Target sequence, a gamma-glutamylcyclotransferase family protein from Planctomycetaceae: MMSPEPRTLIFVYGTLKRGFCRSHHLADQIFLETAHTIPGYTMYDCGDYPGLVIDPGNGVSIQGELWSVDGAGIARLDEVEGVSENWFSRQKIELQHPAVSETVHAYYFAGDVTRLPVYGDNWIKET

Starting binder sequence, a nanobody (VHH): QVQLQESGGGLVQAGGSLRLSCTTSGRTSDLKYMSWFRQAPGEEREFVGAINLSSGRTDYADSVKGRFTISRDNAKNTFYLQMNSLKTEDTAVYYCAAIVEDDDDPPALYAYWGQGTQVTVSS

Predicted complex (target, then binder):
Amino acid sequence: MMSPEPRTLIFVYGTLKRGFCRSHHLADQIFLETAHTIPGYTMYDCGDYPGLVIDPGNGVSIQGELWSVDGAGIARLDEVEGVSENWFSRQKIELQHPAVSETVHAYYFAGDVTRLPVYGDNWIKET
Amino acid sequence: QVQLQESGGGLVQAGGSLRLSCTTSGRTSDLKYMSWFRQAPGEEREFVGAINLSSGRTDYADSVKGRFTISRDNAKNTFYLQMNSLKTEDTAVYYCAAIVEDDDDPPALYAYWGQGTQVTVSS
């Protein structure tokens, strides 16, 4: 007997992905499918986790996963990503696949990337 | 609103097959995804597989890939989980879940869950 709860579509590209070290924060949420963005994003290597920024001139398509996340899940992810501390910012992202009409959100790195290496399009680094 | 009812569970020998059904009723034209999950006693709920209803693409957990298949019958408003080569570790309660878009502008998304059906695989 479950009441309907509003859900947010979240694109994850880093340590929240299935099989990665923070995936347990999504354990009670709904994985939908693998996904990738349109070109226009750059993923930086922040050491233990990636950081995504919008980069229209030089960006690429980023590989990841599409999830349906409830209100409690969003509150937990915002805390984990340090949104109130401005470590990451949850904002819209545009997907190439799947092509969805609904708004999709992702966590963007809010820090300085000038001294960070570009990682690539698919986070596979463990630990 | 959407209502989901799983059926087709039961006892089956290891190596056997079983087909689960998820029958949908209510406002079924707004379904975006249909997913299957399972939960064994004392375990967290585990993703089994999903179908994107716009594209027809399916995705599966590694533990069931190649053995389980999702399909749909639009005429019956029913989704199926065909489970082949069953193992004792597949023993669980299986749930279907639907991701549904409402009529609002802009539309909101909701998830609906069924009550589950027991699958028991004996050796």

The site centres on hydrophobic target strand residues L9, I30, F31 and L32, beside acidic E33. Target loops contribute P4 to R7 and another acid, E102. Numbering is sequential along each chain and follows no antibody scheme. None of these binders has been made or assayed, so all structures and outcomes are predictions.

## Trial 1

Three binder mutations, Y to L at position 33, D to E at 59 and E to D at 101, rank far worse than the start, which remains the working design. The variant cannot be placed reliably. Originally, Y33 in CDR1 rests against target L32 and hydrogen-bonds to target E33. Leucine cannot make that bond, a plausible cost, though the other mutations may contribute.

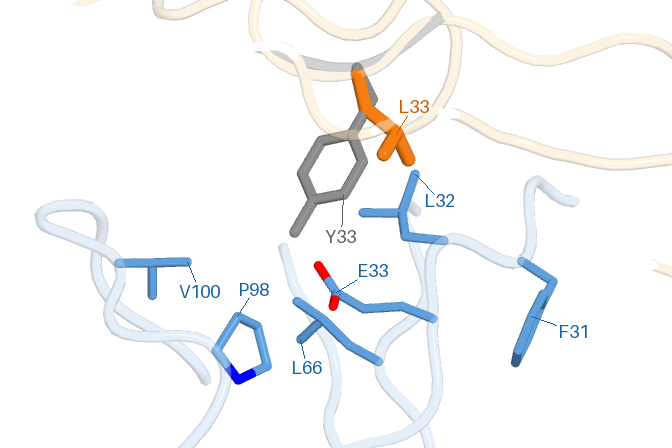
Y to L at position 33 is overlaid on the earlier pose, with the old side chain gray, the new one orange and target residues, including L32 and E33, blue. Dashes in these pictures mark polar contacts in a single prediction; the text follows the consensus of the predictions, so the two can differ.

## Trial 2

Y to L at position 110 with A to K at 111 is predicted to weaken binding greatly. The original CDR3 residues cover target P4 to R7. Lysine might be repelled by target R7, but there is no dependable structure to confirm this.

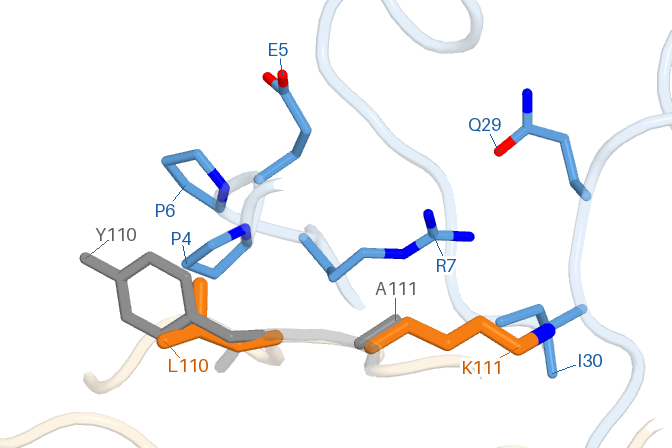
Y to L at 110 and A to K at 111 are overlaid on the earlier pose beside target P4 to R7.

## Trial 3

Combining Y to V at position 33, E to K at 101 and L to W at 109 ranks far lower. The binding geometry is unresolved. Valine cannot keep the hydrogen bond to target E33, and tryptophan may crowd the spot where binder L109 meets target L9 and E102.

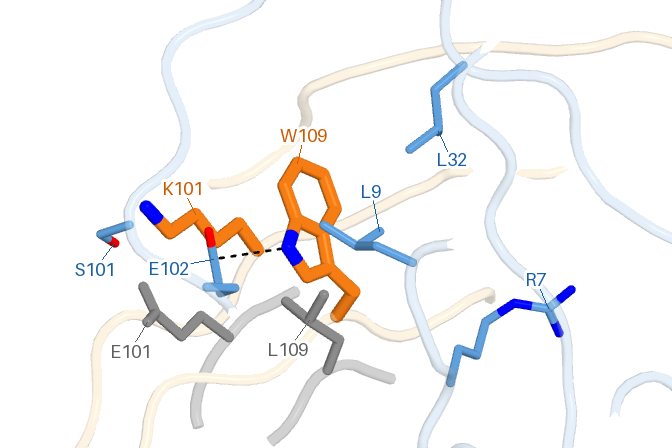
L to W at 109 and E to K at 101 appear with target R7, L9 and E102.

## Trial 4

I to F at position 99, Y to D at 110 and A to E at 111 leave the ranking about level and are not kept. Binder F99 extends its contact from target I30 to L32, and binder E111 forms a salt bridge with target R7. However, D110 lets go of target P4 to P6, and binder L109 loses its backbone hydrogen bond to R7. Gains and losses may cancel.

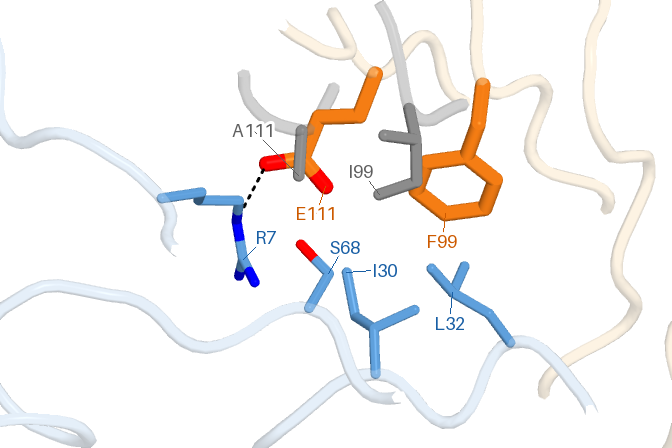
A to E at 111 and I to F at 99 appear with target R7, I30 and L32.

## Trial 5

S to F at position 29 with Y to M at 110 ranks better, and both enter the working design. Methionine covers target P4, E5 and P6 as tyrosine does, while position 29 has no stable contact before or after. Binder R57 newly meets target H97, but the contacts do not clearly explain the gain.

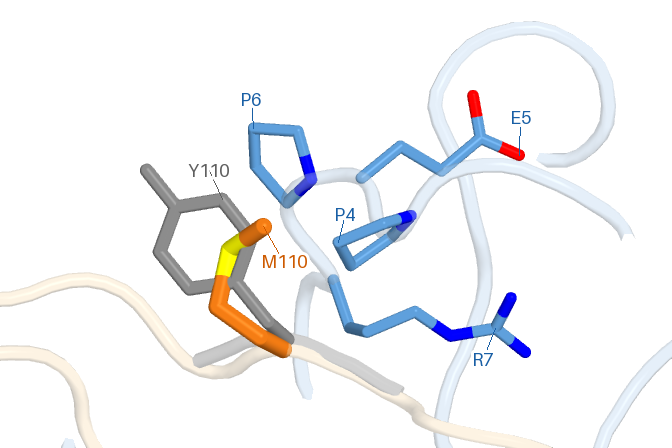
Y to M at 110 is shown beside target P4 to R7.

## Trial 6

V to A at position 100 is expected to enhance affinity and is carried forward. Neither side chain steadily touches the target. Elsewhere, binder K32 settles against target E102, and framework R45 gains hydrogen bonds to the backbone of target D28 and Q29. The benefit is probably indirect, perhaps through how CDR3 sits.

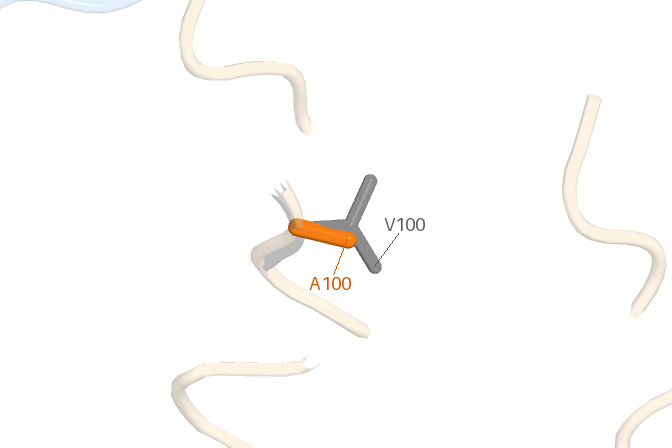
V to A at 100 is shown with no target residue close enough to draw.

## Trial 7

With N to K at position 52, D to K at 59 and L to D at 109, the nanobody is much less likely to bind, by the model. No trustworthy pose emerges. In the working design, CDR2 residues N52 and D59 hydrogen-bond to target E33 and the T34 backbone, respectively. Long lysines may not fit these short links, and aspartate would put charge against hydrophobic target L9.

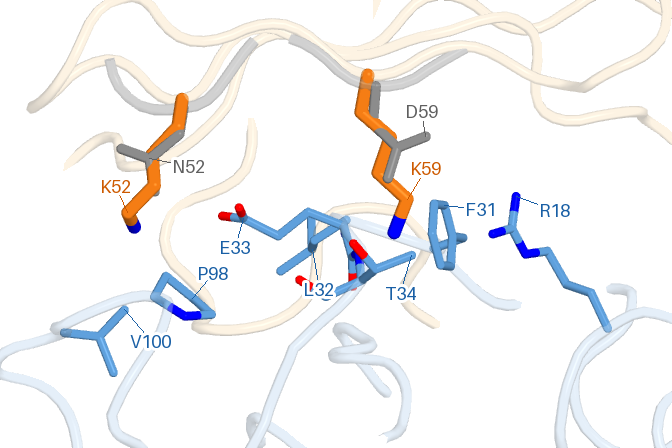
N to K at 52 and D to K at 59 are overlaid on the earlier pose near target F31, E33 and T34.

## Trial 8

K to E at position 32 with L to I at 109 ranks far worse. Binder K32's salt bridge with target E102 gives way to two neighbouring negative charges. Binder I109 keeps the backbone bond to target R7 and the contact with L9, so charge reversal is the likelier cause.

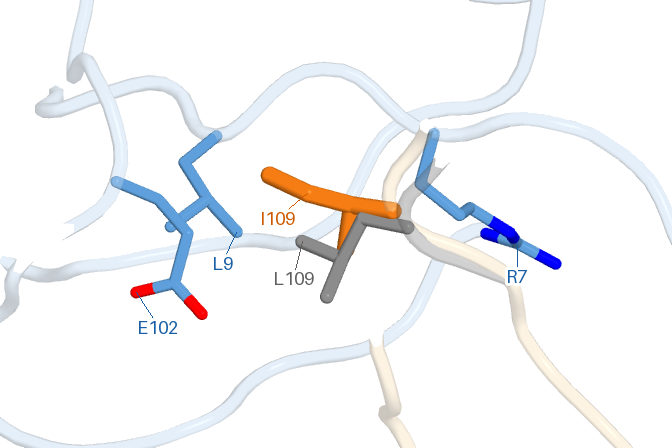
L to I at 109 appears with target R7, L9 and E102.

## Trial 9

Y to F at position 33 is predicted to weaken binding. The ring still lies against target L32, but without the hydroxyl it loses its hydrogen bond and packing with target E33. Binder R45 also loses its bond to target Q29. This single mutation suggests that position 33 needs a donor as well as a ring.

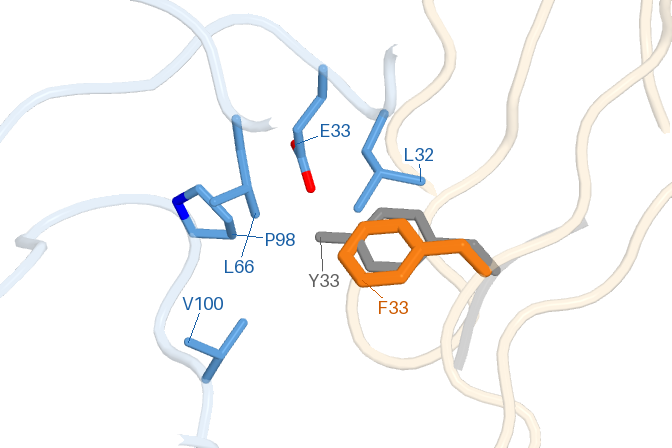
Y to F at 33 is shown with target L32, E33 and L66.

## Trial 10

The pair N to H at position 52 and D to S at 59 ranks lower. Both new residues only graze the target, giving up the hydrogen bonds to its E33 and T34 and the packing against F31. These CDR2 contacts appear useful, though their separate contributions are unknown.

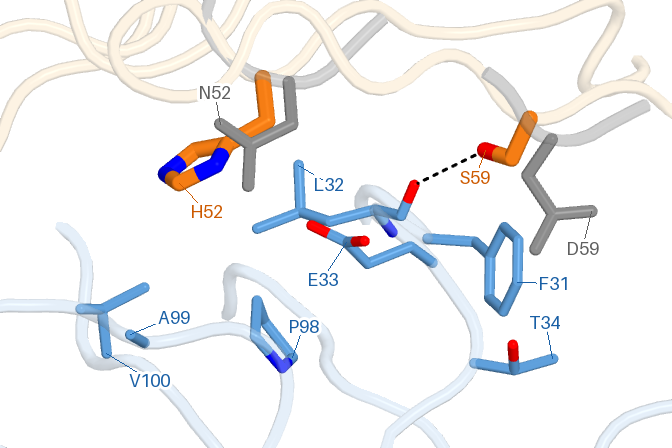
N to H at 52 and D to S at 59 appear with target F31 to T34.

## Trial 11

Y to H at position 33, D to S at 59 and Y to I at 112 are expected to reduce affinity sharply. The model finds no convincing placement. All three side chains shrink, which may loosen their respective holds on target E33, F31 and P4.

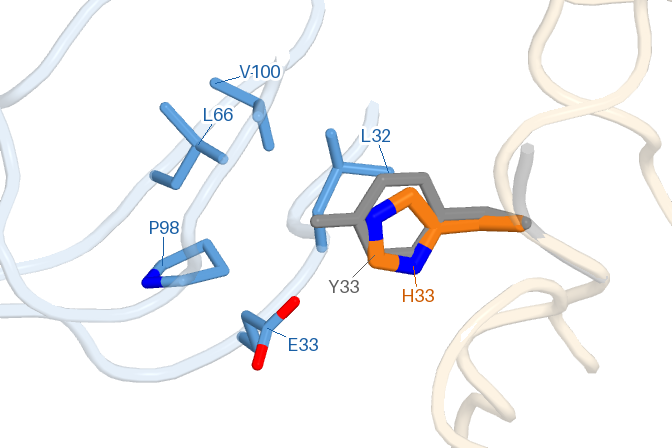
Y to H at 33 is overlaid on the earlier pose near target L32 and E33.

## Trial 12

Y to T at position 33, R to H at 57 and I to F at 99 together rank far lower. The new contacts are uncertain, but threonine is probably too short to span target L32 and E33 as tyrosine does. Binder F99 appears in trial 4 without a net penalty, making it a weaker suspect.

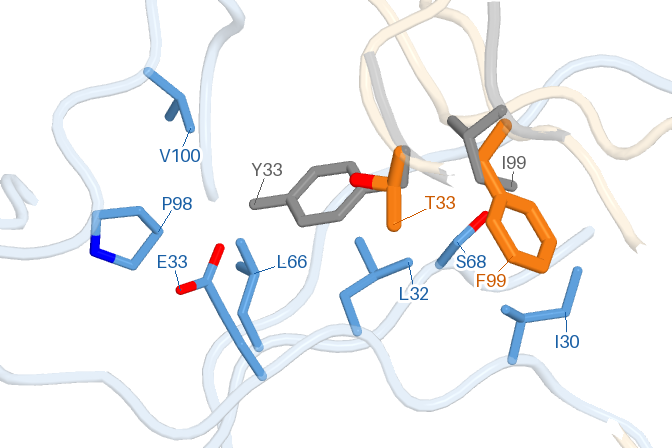
Y to T at 33 and I to F at 99 are overlaid on the earlier pose near target I30, L32 and E33.

## Trial 13

M to F at position 110 with A to D at 111 makes binding far less likely, by the model. The replaced residues lie along target P4 to R7, and the variant has no reliable pose. Earlier designs tolerate an aromatic at 110 or an acid at 111, so the contacts leave this unexplained.

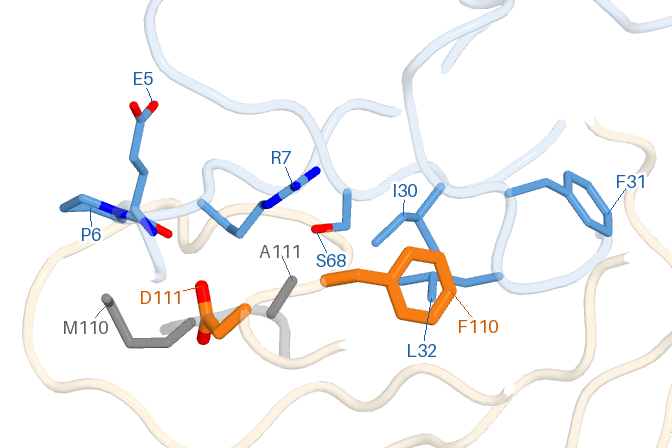
M to F at 110 and A to D at 111 are overlaid on the earlier pose near target P6, R7 and I30.

## Trial 14

Y to W at position 33, E to R at 101 and A to L at 111 are predicted to strengthen binding, and all join the working design. Tryptophan, whose ring NH is a donor, keeps the hydrogen bond to target E33 and reaches beyond L32 to target L9, L66 and V100. Arginine only brushes target E102 but removes a like-charge pairing. Leucine retains target R7 and adds I30, which binder I99 releases. Any of the three could account for the gain.

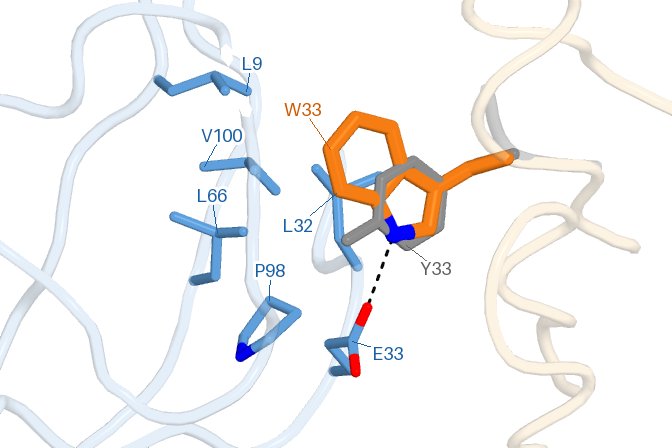
Y to W at 33 is shown among target L9, L32, E33, L66 and V100.

## Trial 15

N to S at position 52 with M to T at 110 ranks about the same, so the working design stands. Serine preserves the hydrogen bond to target E33, while threonine keeps target P4 but loses E5 and P6. Binder D59 trades its bond to the target T34 backbone for a salt bridge with target R18, which may compensate.

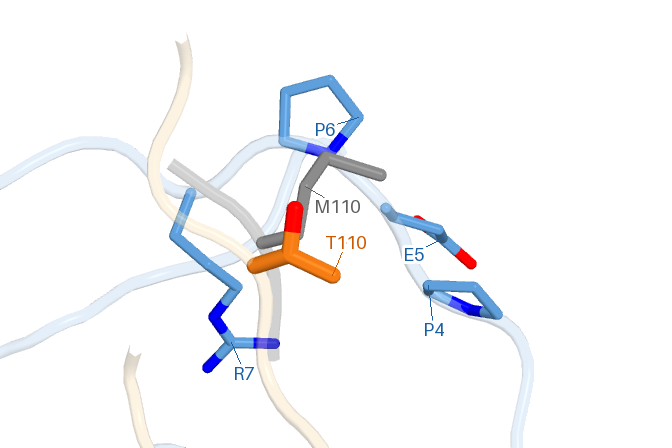
M to T at 110 appears beside target P4 to R7.

## What the target favors

The best design comes from trial 14 and ranks far better than the start. It carries S to F at position 29, Y to W at 33, V to A at 100, E to R at 101, Y to M at 110 and A to L at 111.

Final sequence: QVQLQESGGGLVQAGGSLRLSCTTSGRTFDLKWMSWFRQAPGEEREFVGAINLSSGRTDYADSVKGRFTISRDNAKNTFYLQMNSLKTEDTAVYYCAAIARDDDDPPALMLYWGQGTQVTVSS

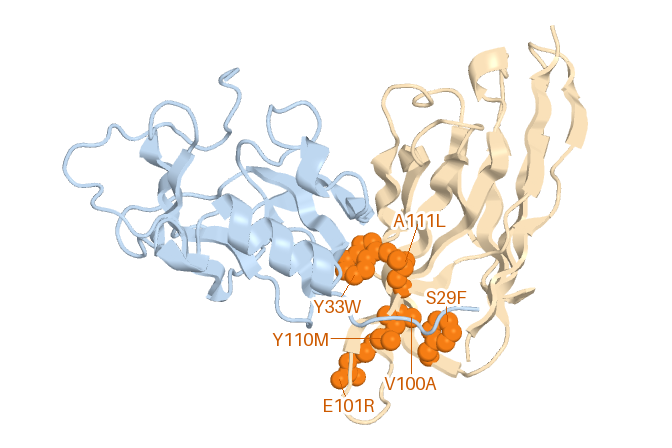
The final complex shows the target in pale blue, the binder in pale orange and side chains that differ from the start as orange spheres.

The predictions favor a large aromatic donor at binder position 33, covering the hydrophobic patch around target L32 while bonding to E33. They also favor a positive charge at 32 facing target E102, a small hydrogen-bonding residue at 52, and aspartate at 59 beside target F31 and T34.

In CDR3, the preferred design has leucines at 109 and 111 against target L9 and I30, a backbone bond from 109 to target R7, and a small alanine at 100. Methionine at 110 covers target P4 to P6, though that contact appears negotiable. Framework F37, F47 and W113 cover target I30 and F31 and remain untested by mutation.

The predictions argue against an acid at binder position 32, a smaller or non-donating side chain at 33, and losing the hydrogen bonds at 52 and 59 together. Only positions 33 and 100 are tested by single mutations, so the other preferences are inferred from combinations.